Scientist: The target is the fructose-specific IIA component of a PTS system from the Terrabacteria group.

Target sequence: MQLTQLINENLVNLNLKSSTKEEVIKELVSVLDENDRLLDRDALEKAVFEREKTFSTGIGMGVAIPHGKSSGVKQPSLVFGRKLEGIDFESTDGKPAKIFFLIAVPENSDAAHLKLLSKLSRSLMHEEIRNKLLEAKEKHEIIDILNQGGEL

Starting minibinder: MEEELLRKIKEALRKLRNSFDGLFLFLLYIFAVEGGNEEARRELEEILDKAEDAEEMAEALKRAVVRFIR

Structure prediction before any mutation:
């Protein structure tokens, strides 16, 4: 499964408006809702917030990967969001998160989110990839960057 | 108890010194708990209980990730 099968330019937000962790999660979920990826927005939001309550998905290095598995999701989907100012996401390294990947999967997708998380994590370990995502000016650049990481 | 596991995970995240080590803990938790892999869960719990310092914990987590998550 390639990352580019789960995300397109309509699922890219280069300039998030949110200022808090709660607002960011809601804004990212709204991208899916606006693009017909959800059967039940509230169900997905609840699943993502419940996951965040266990411990933060702010993995450090300016990156957060909020995610949820829910019957409210039509198909496996990936949203990219960016806030260059940074948002306190309670990240493990104490630094603000600037790059956000929301991962939403249907209830019956046993392996999908594990594969997505593993692949994203490997790509995001590379500072070059993170810098390209921060520097991108157009939505298609995000897709191109993720497509390159998908070959790794 | 799930509450006790989460407490141990939060404590472990504070002890790990860099983002890569915390990422390995994050990945192993997702595979073990969210993915329902009982062998990985037992290994995660053993690492959290038995590792004496952050360096030992980080190495054990890395080895477990390579084994369970490719």
């Amino acid at each position: 499964m390639q990352l580019t099968q789960l995300i397109n330019e309509n699922l890219v937000n280069l300039n998030l408006k949110s200022s808090t962790k709660e607002e960011v999660i809601k804004e990212l979920v709204s991208v899916l809702d606006e693009n017909d990826r959800l059967l039940d927005r509230d169900a997905l939001e609840k699943a993502v917030f419940e996951r965040e309550k266990t411990f933060s998905t702010g993995i450090g290095m300016g990156v957060a990967i909020p995610h949820g598995k829910s019957s409210g999701v039509k198909q496996p989907s990936l949203v990219f969001g960016r806030k260059l100012e940074g948002i306190d996401f309670e990240s493990t390294d104490g630094k603000p998160a600037k790059i956000f990947f929301l991962i939403a999967v249907p209830e019956n997708s046993d392996a999908a989110h594990l594969k997505l998380l593993s692949k994203l994590s490997r790509s995001l370990m590379h500072e070059e990839i993170r810098n390209k995502l921060l520097e991108a000016k157009e939505k298609h650049e995000i897709i191109d960057i993720l497509n390159q990481g998908g070959e790794l | 108890m799930e509450e006790e596991l989460l407490r141990k995970i939060k404590e472990a995240l504070r002890k790990l010194r860099n983002s890569f080590d915390g990422l390995f803990l994050f990945l192993l938790y997702i595979f073990a708990v969210e993915g329902g892999n009982e062998e990985a869960r037992r290994e995660l719990e053993e690492i959290l209980d038995k590792a004496e310092d952050a360096e030992e914990m980080a190495e054990a987590l890395k080895r477990a990730v390579v084994r369970f998550i490719r």

Colleague: The structures and binding changes discussed here are all computational predictions, not observations.

Scientist: What's Y29I in the binder likely to do to binding?

Colleague: Likely diminish it. Y29, on helix 2, rests against the target's F55, and the isoleucine variant can't be placed reliably. A shorter, branched side chain may be a poor substitute for contact between aromatic rings.

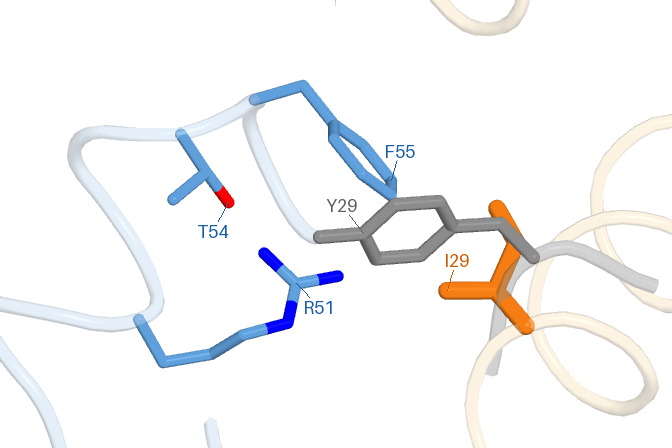
Y29I near target R51, T54 and F55, with the old side chain gray, the new one orange and target residues blue. Each close-up shows one of several predicted models, with close polar atoms joined by dashes; some don't hold up in repeat predictions, and the text doesn't count them.

Scientist: Weaker or stronger: the binder with I30L?

Colleague: Neither; predicted binding is about the same. Both side chains reach from helix 2 to target L114 and L117, though binder F20 loses touch with target M61. The two similar hydrophobic residues seem interchangeable here, and I30 stays.

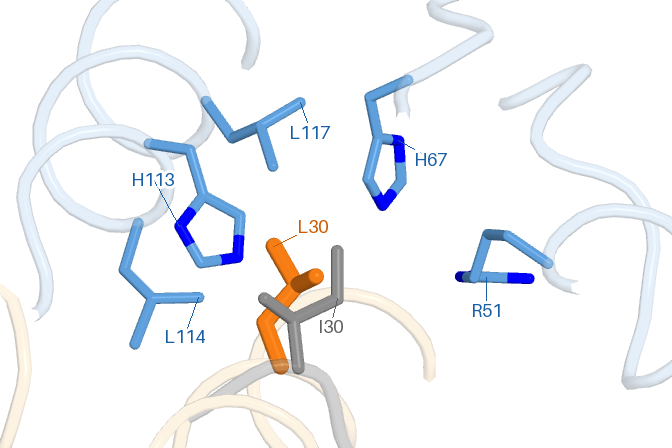
I30L among target R51, H67, L114 and L117.

Scientist: Does E34Q cost us anything in binding?

Colleague: Yes, binding is predicted to fall. E34, on helix 2, forms a salt bridge with target R51 and a hydrogen bond to target H67. The variant's placement is uncertain, but glutamine is similar in size and neutral, which suggests the charge matters.

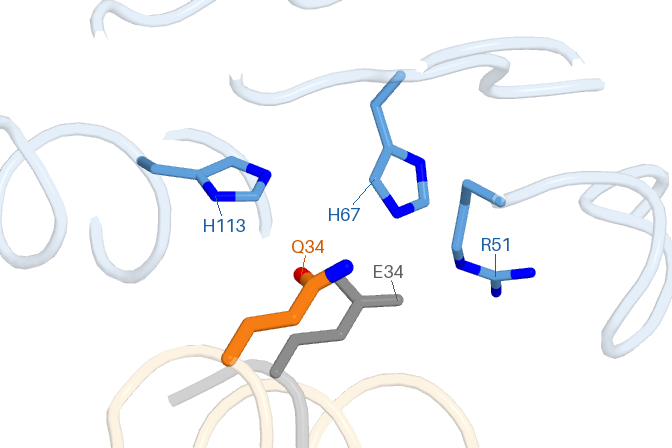
E34Q beside target R51, H67 and H113.

Scientist: Would dropping F26H from the panel mean missing a better binder?

Colleague: Yes, it's predicted to bind better and becomes the parent for the next mutation. On helix 2, F26 touches target F55, T57, I59, I65 and H67. Histidine keeps F55 and I59 and hydrogen-bonds to target T92, while binder I30 gains target H67. A smaller, polar ring may suit this partly polar spot.

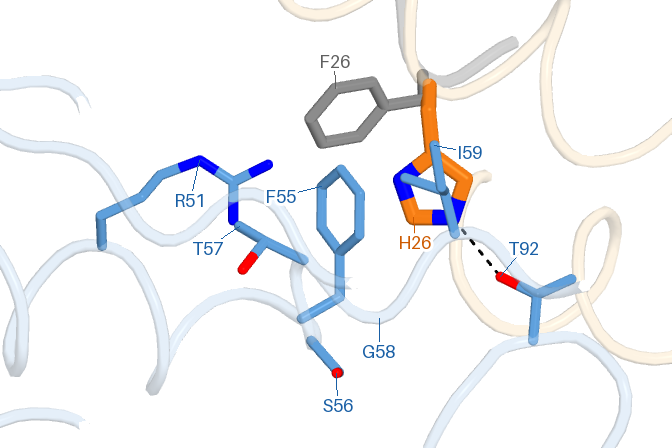
F26H among target F55, T57, I59 and T92.

Scientist: How is I9Y likely to affect binding?

Colleague: It's likely to diminish it sharply. I9, on helix 1, sits against target F55, and no dependable bound arrangement emerges with tyrosine. Its ring may be too bulky for that space.

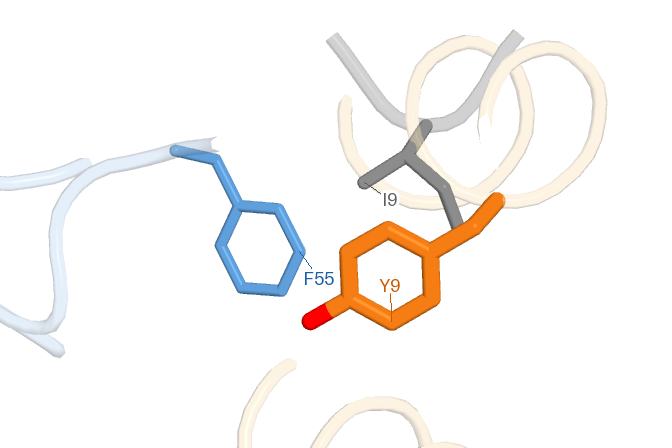
I9Y beside target F55.

Scientist: And with I9W, weaker or stronger?

Colleague: Much weaker, by prediction. Again the isoleucine contact with target F55 gives way to an uncertain placement. Both aromatic replacements point toward a need for compact packing here.

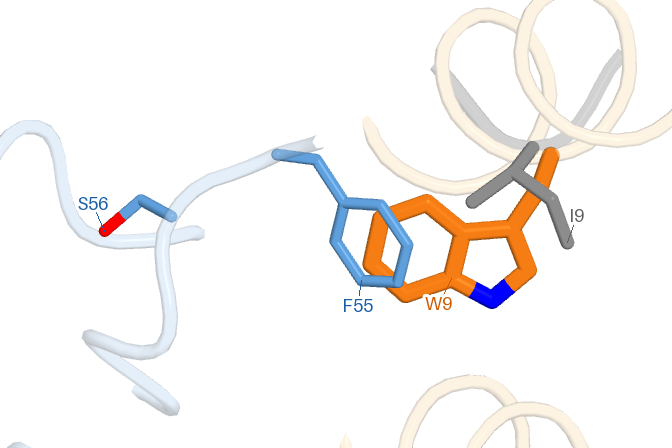
I9W laid onto the parent's pose, with target F55 and S56.

Scientist: Is there a binding cost to K10I?

Colleague: Yes, modelled binding declines. K10, on helix 1, lies against target F55, whereas isoleucine only grazes T54 and F55. Lysine's long, flexible chain probably offers reach that isoleucine lacks.

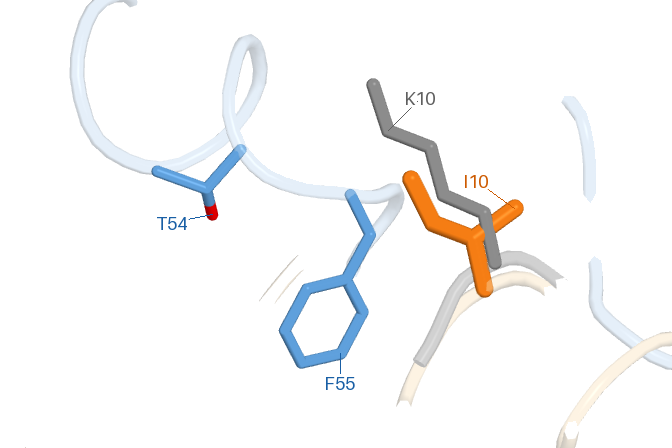
K10I near target T54 and F55.

Scientist: If I leave out L23A, do I miss a better binder?

Colleague: Yes, predicted binding improves, so this becomes the parent, with F26H retained. L23, on helix 2, touches target M125; alanine touches both M125 and I59. Binder L27 gains a backbone hydrogen bond to target S118 and contact with R122, and binder I30 trades target L117 for I65. Less bulk may let the helix settle more favorably.

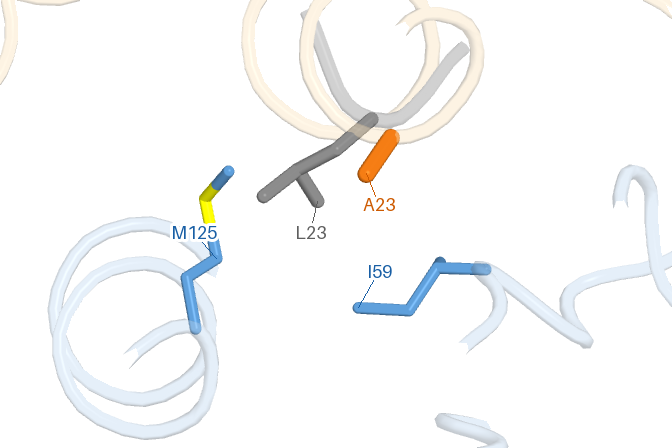
L23A beside target I59 and M125.

Scientist: What's I69W likely to do?

Colleague: Likely weaken binding. I69, in the binder's terminal loop, meets target S118 and K119 and makes a backbone hydrogen bond to R122. Tryptophan keeps these and adds packing against R122, but binder I30 loses target H67. The local contacts don't explain the decline; the cost may lie elsewhere.

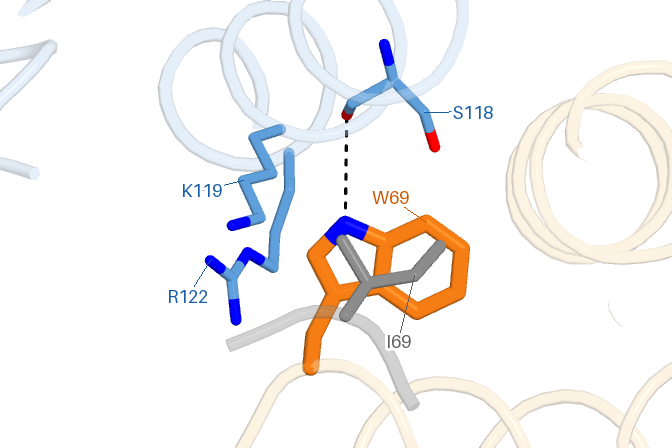
I69W with target S118, K119 and R122.

Scientist: Weaker or stronger with I30E?

Colleague: Far weaker in the prediction. The parent's I30 nestles against target I65, H67 and L114. Glutamate keeps L114, forms a salt bridge with target R51 and hydrogen-bonds to H67. Neighboring contacts rearrange, with binder L27 losing target S118 and R122. Burying a charge near binder E34 may cost more than the new bonds repay.

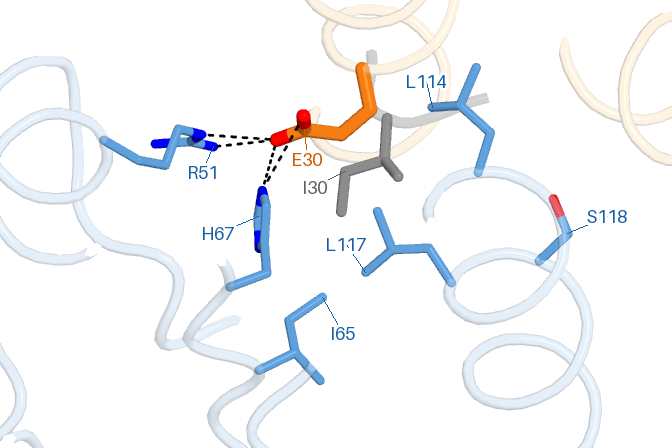
I30E among target R51, I65, H67 and L114.

Scientist: Does G35T cost us any binding?

Colleague: Yes, a loss is expected. G35, on helix 2, only skims target A111 and K115. Threonine presses against target L114 and K115, but binder I30 loses L114, so the added side chain may disturb more useful packing.

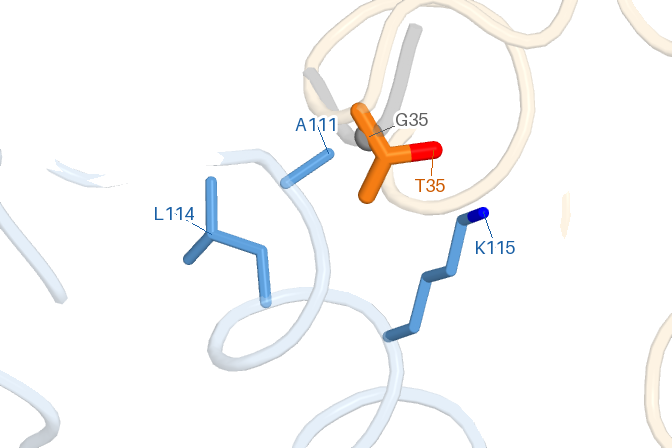
G35T near target A111, L114 and K115.

Scientist: Would skipping H26F mean overlooking a better binder?

Colleague: No, predicted binding drops steeply. Restoring phenylalanine, now alongside binder A23, keeps target F55 and I59 and adds T57, but removes the hydrogen bond to T92. Binder L27 loses its bond to target S118, and binder I30 exchanges target I65 and L114 for L117. Histidine seems to seat the helix better.

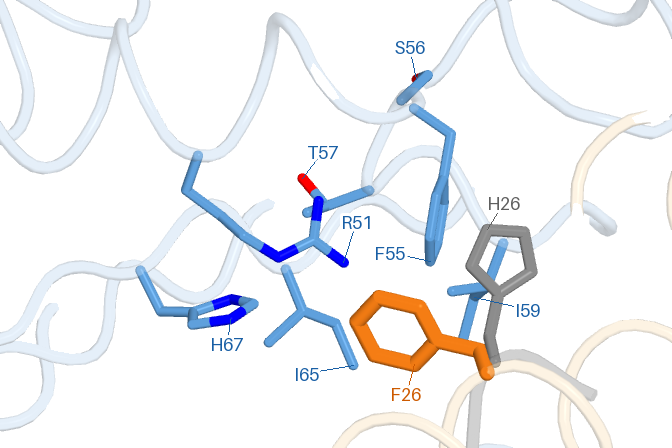
H26F among target F55, T57, I59 and I65.

Scientist: What should we expect E34Y to do to binding?

Colleague: Likely diminish it greatly. The parent's glutamate bonds with target R51 and H67, while the variant has no trustworthy pose. Glutamine and tyrosine both remove the charge, and tyrosine's bulk may compound the loss.

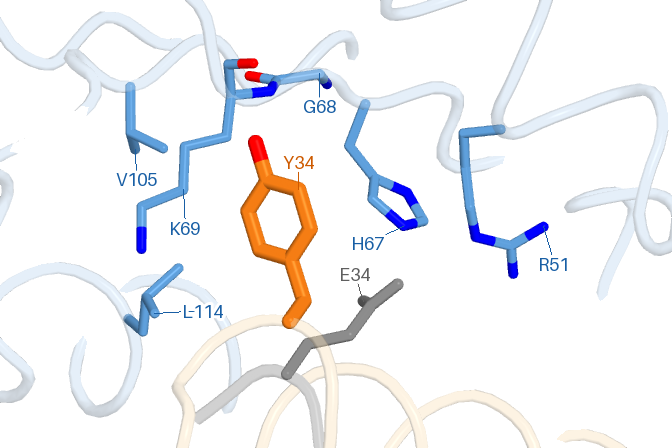
E34Y near target R51, H67, K69 and L114.

Scientist: Is the binder weaker or stronger with L6S?

Colleague: Weaker, as modelled. L6, on helix 1, covers target T54 and F55. Serine instead hydrogen-bonds to the T54 backbone, which apparently doesn't make up for the lost hydrophobic contact.

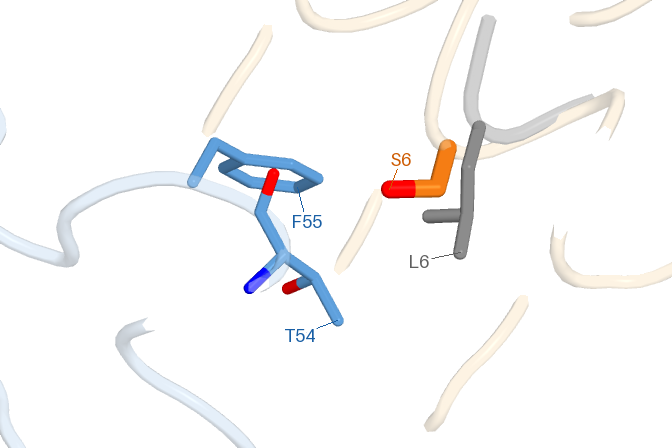
L6S beside target T54 and F55.

Scientist: Does F20E cost us anything in binding?

Colleague: No, it's predicted to gain binding, and joins F26H/L23A in the parent. F20, on helix 2, contacts target M61 and M125. Glutamate keeps only M125, while binder F31 gains contact with target S118. No new salt bridge appears, so the contacts don't clearly explain the gain.

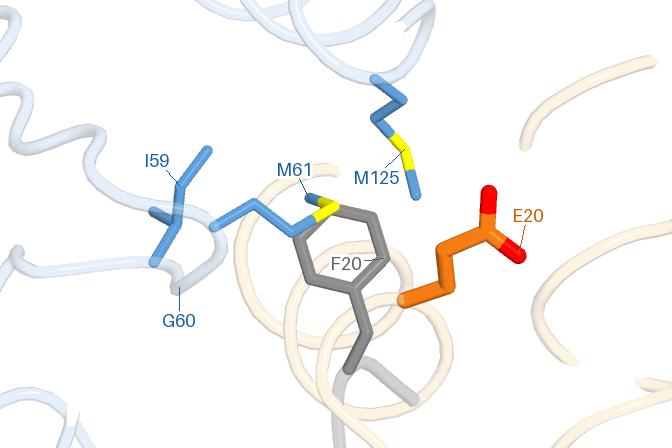
F20E near target I59, M61 and M125.

Scientist: If V66L comes off the panel, do we miss a better binder?

Colleague: No, it's expected to bind about the same, and the parent stands. At this helix 4 position, valine and leucine both merely brush target R122, so the extra carbon seems to add little.

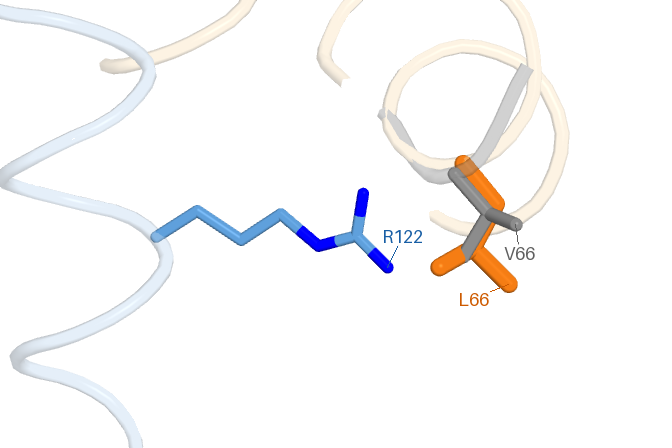
V66L beside target R122.

Scientist: What's the likely effect of V65Q?

Colleague: A large predicted loss of binding. V65, on helix 4, leans on target R122, whereas glutamine scarcely reaches target M125. The binder shifts: its H26 gains a hydrogen bond to the target's S56 backbone, but its E20 and A23 lose M125, and its L27 loses the bond to target S118. The small hydrophobic valine may help hold the binder's orientation.

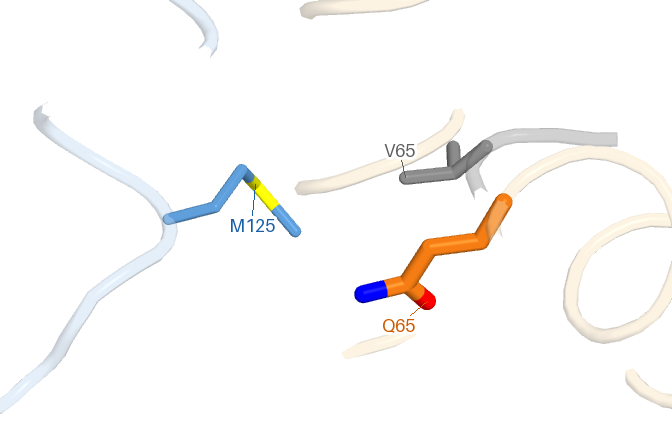
V65Q near target M125, with the parent laid onto the new pose.

Scientist: Weaker or stronger: the H26R variant?

Colleague: Predicted to be much weaker. In this parent, H26 touches target F55 and I59, without the T92 bond. Arginine keeps I59 and hydrogen-bonds to target T92 and the S56 and G58 backbones, but gives up F55. Despite other new contacts, binder L13 loses T92 and binder S19 loses target D93. Histidine's advantage may therefore lie in its fit more than in hydrogen bonding alone.

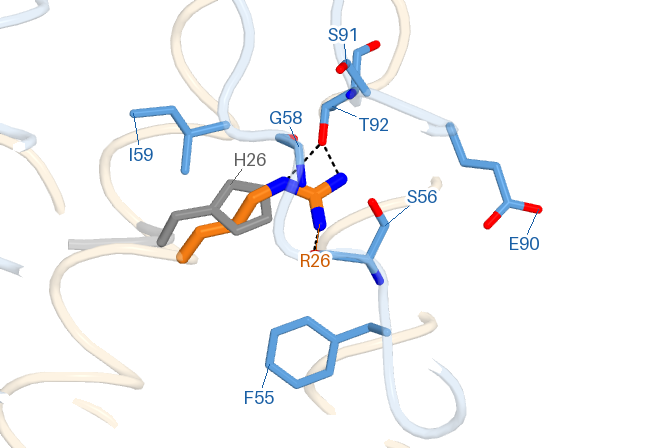
H26R among target F55, S56, G58, I59 and T92.

Scientist: Does L13S carry a cost in binding?

Colleague: Yes, a large one is predicted. L13, on helix 1, spans target F55 and T92. Serine leaves only a faint contact with T92, and binder I30 loses target L114. Hydrophobic cover for F55 again looks important.

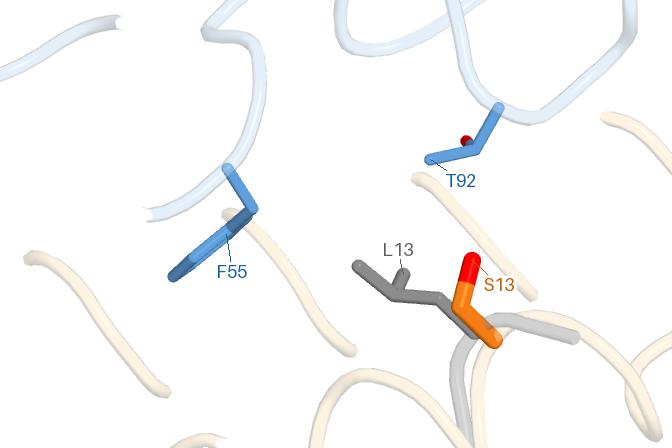
L13S beside target F55 and T92.

Scientist: Which variant comes out best overall?

Colleague: F26H/L23A/F20E, predicted to bind far better than the start, with a confidently modelled interface.

Its sequence: MEEELLRKIKEALRKLRNSEDGAFLHLLYIFAVEGGNEEARRELEEILDKAEDAEEMAEALKRAVVRFIR

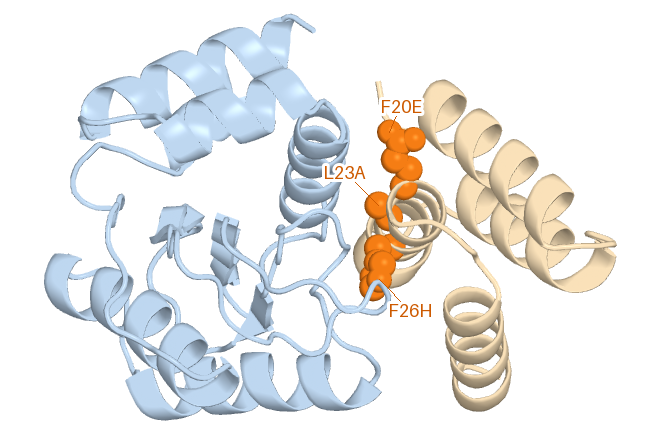
The final complex, with the target pale blue, the binder pale orange and side chains that differ from the start as orange spheres.

Scientist: So what does this target want from a binder?

Colleague: The predictions favor surrounding the target's loop residue F55 with the binder's aliphatic L6, I9 and L13 and aromatic Y29, while the long K10 hydrogen-bonds to the backbone of target T54. Along binder helix 2, they favor glutamate at 20, a small alanine at 23, histidine at 26, isoleucine or leucine at 30, and a negative charge at 34 facing target R51 and H67. Binder L27, F31, V65 and I69 engage the target helix around S118 and R122.

They argue against extra bulk at binder positions 9, 35 and 69, polar replacements at 6, 13, 30 and 65, and phenylalanine or arginine at 26. Several variants gain hydrogen bonds yet lose predicted binding, so weigh each new bond against the packing it disturbs.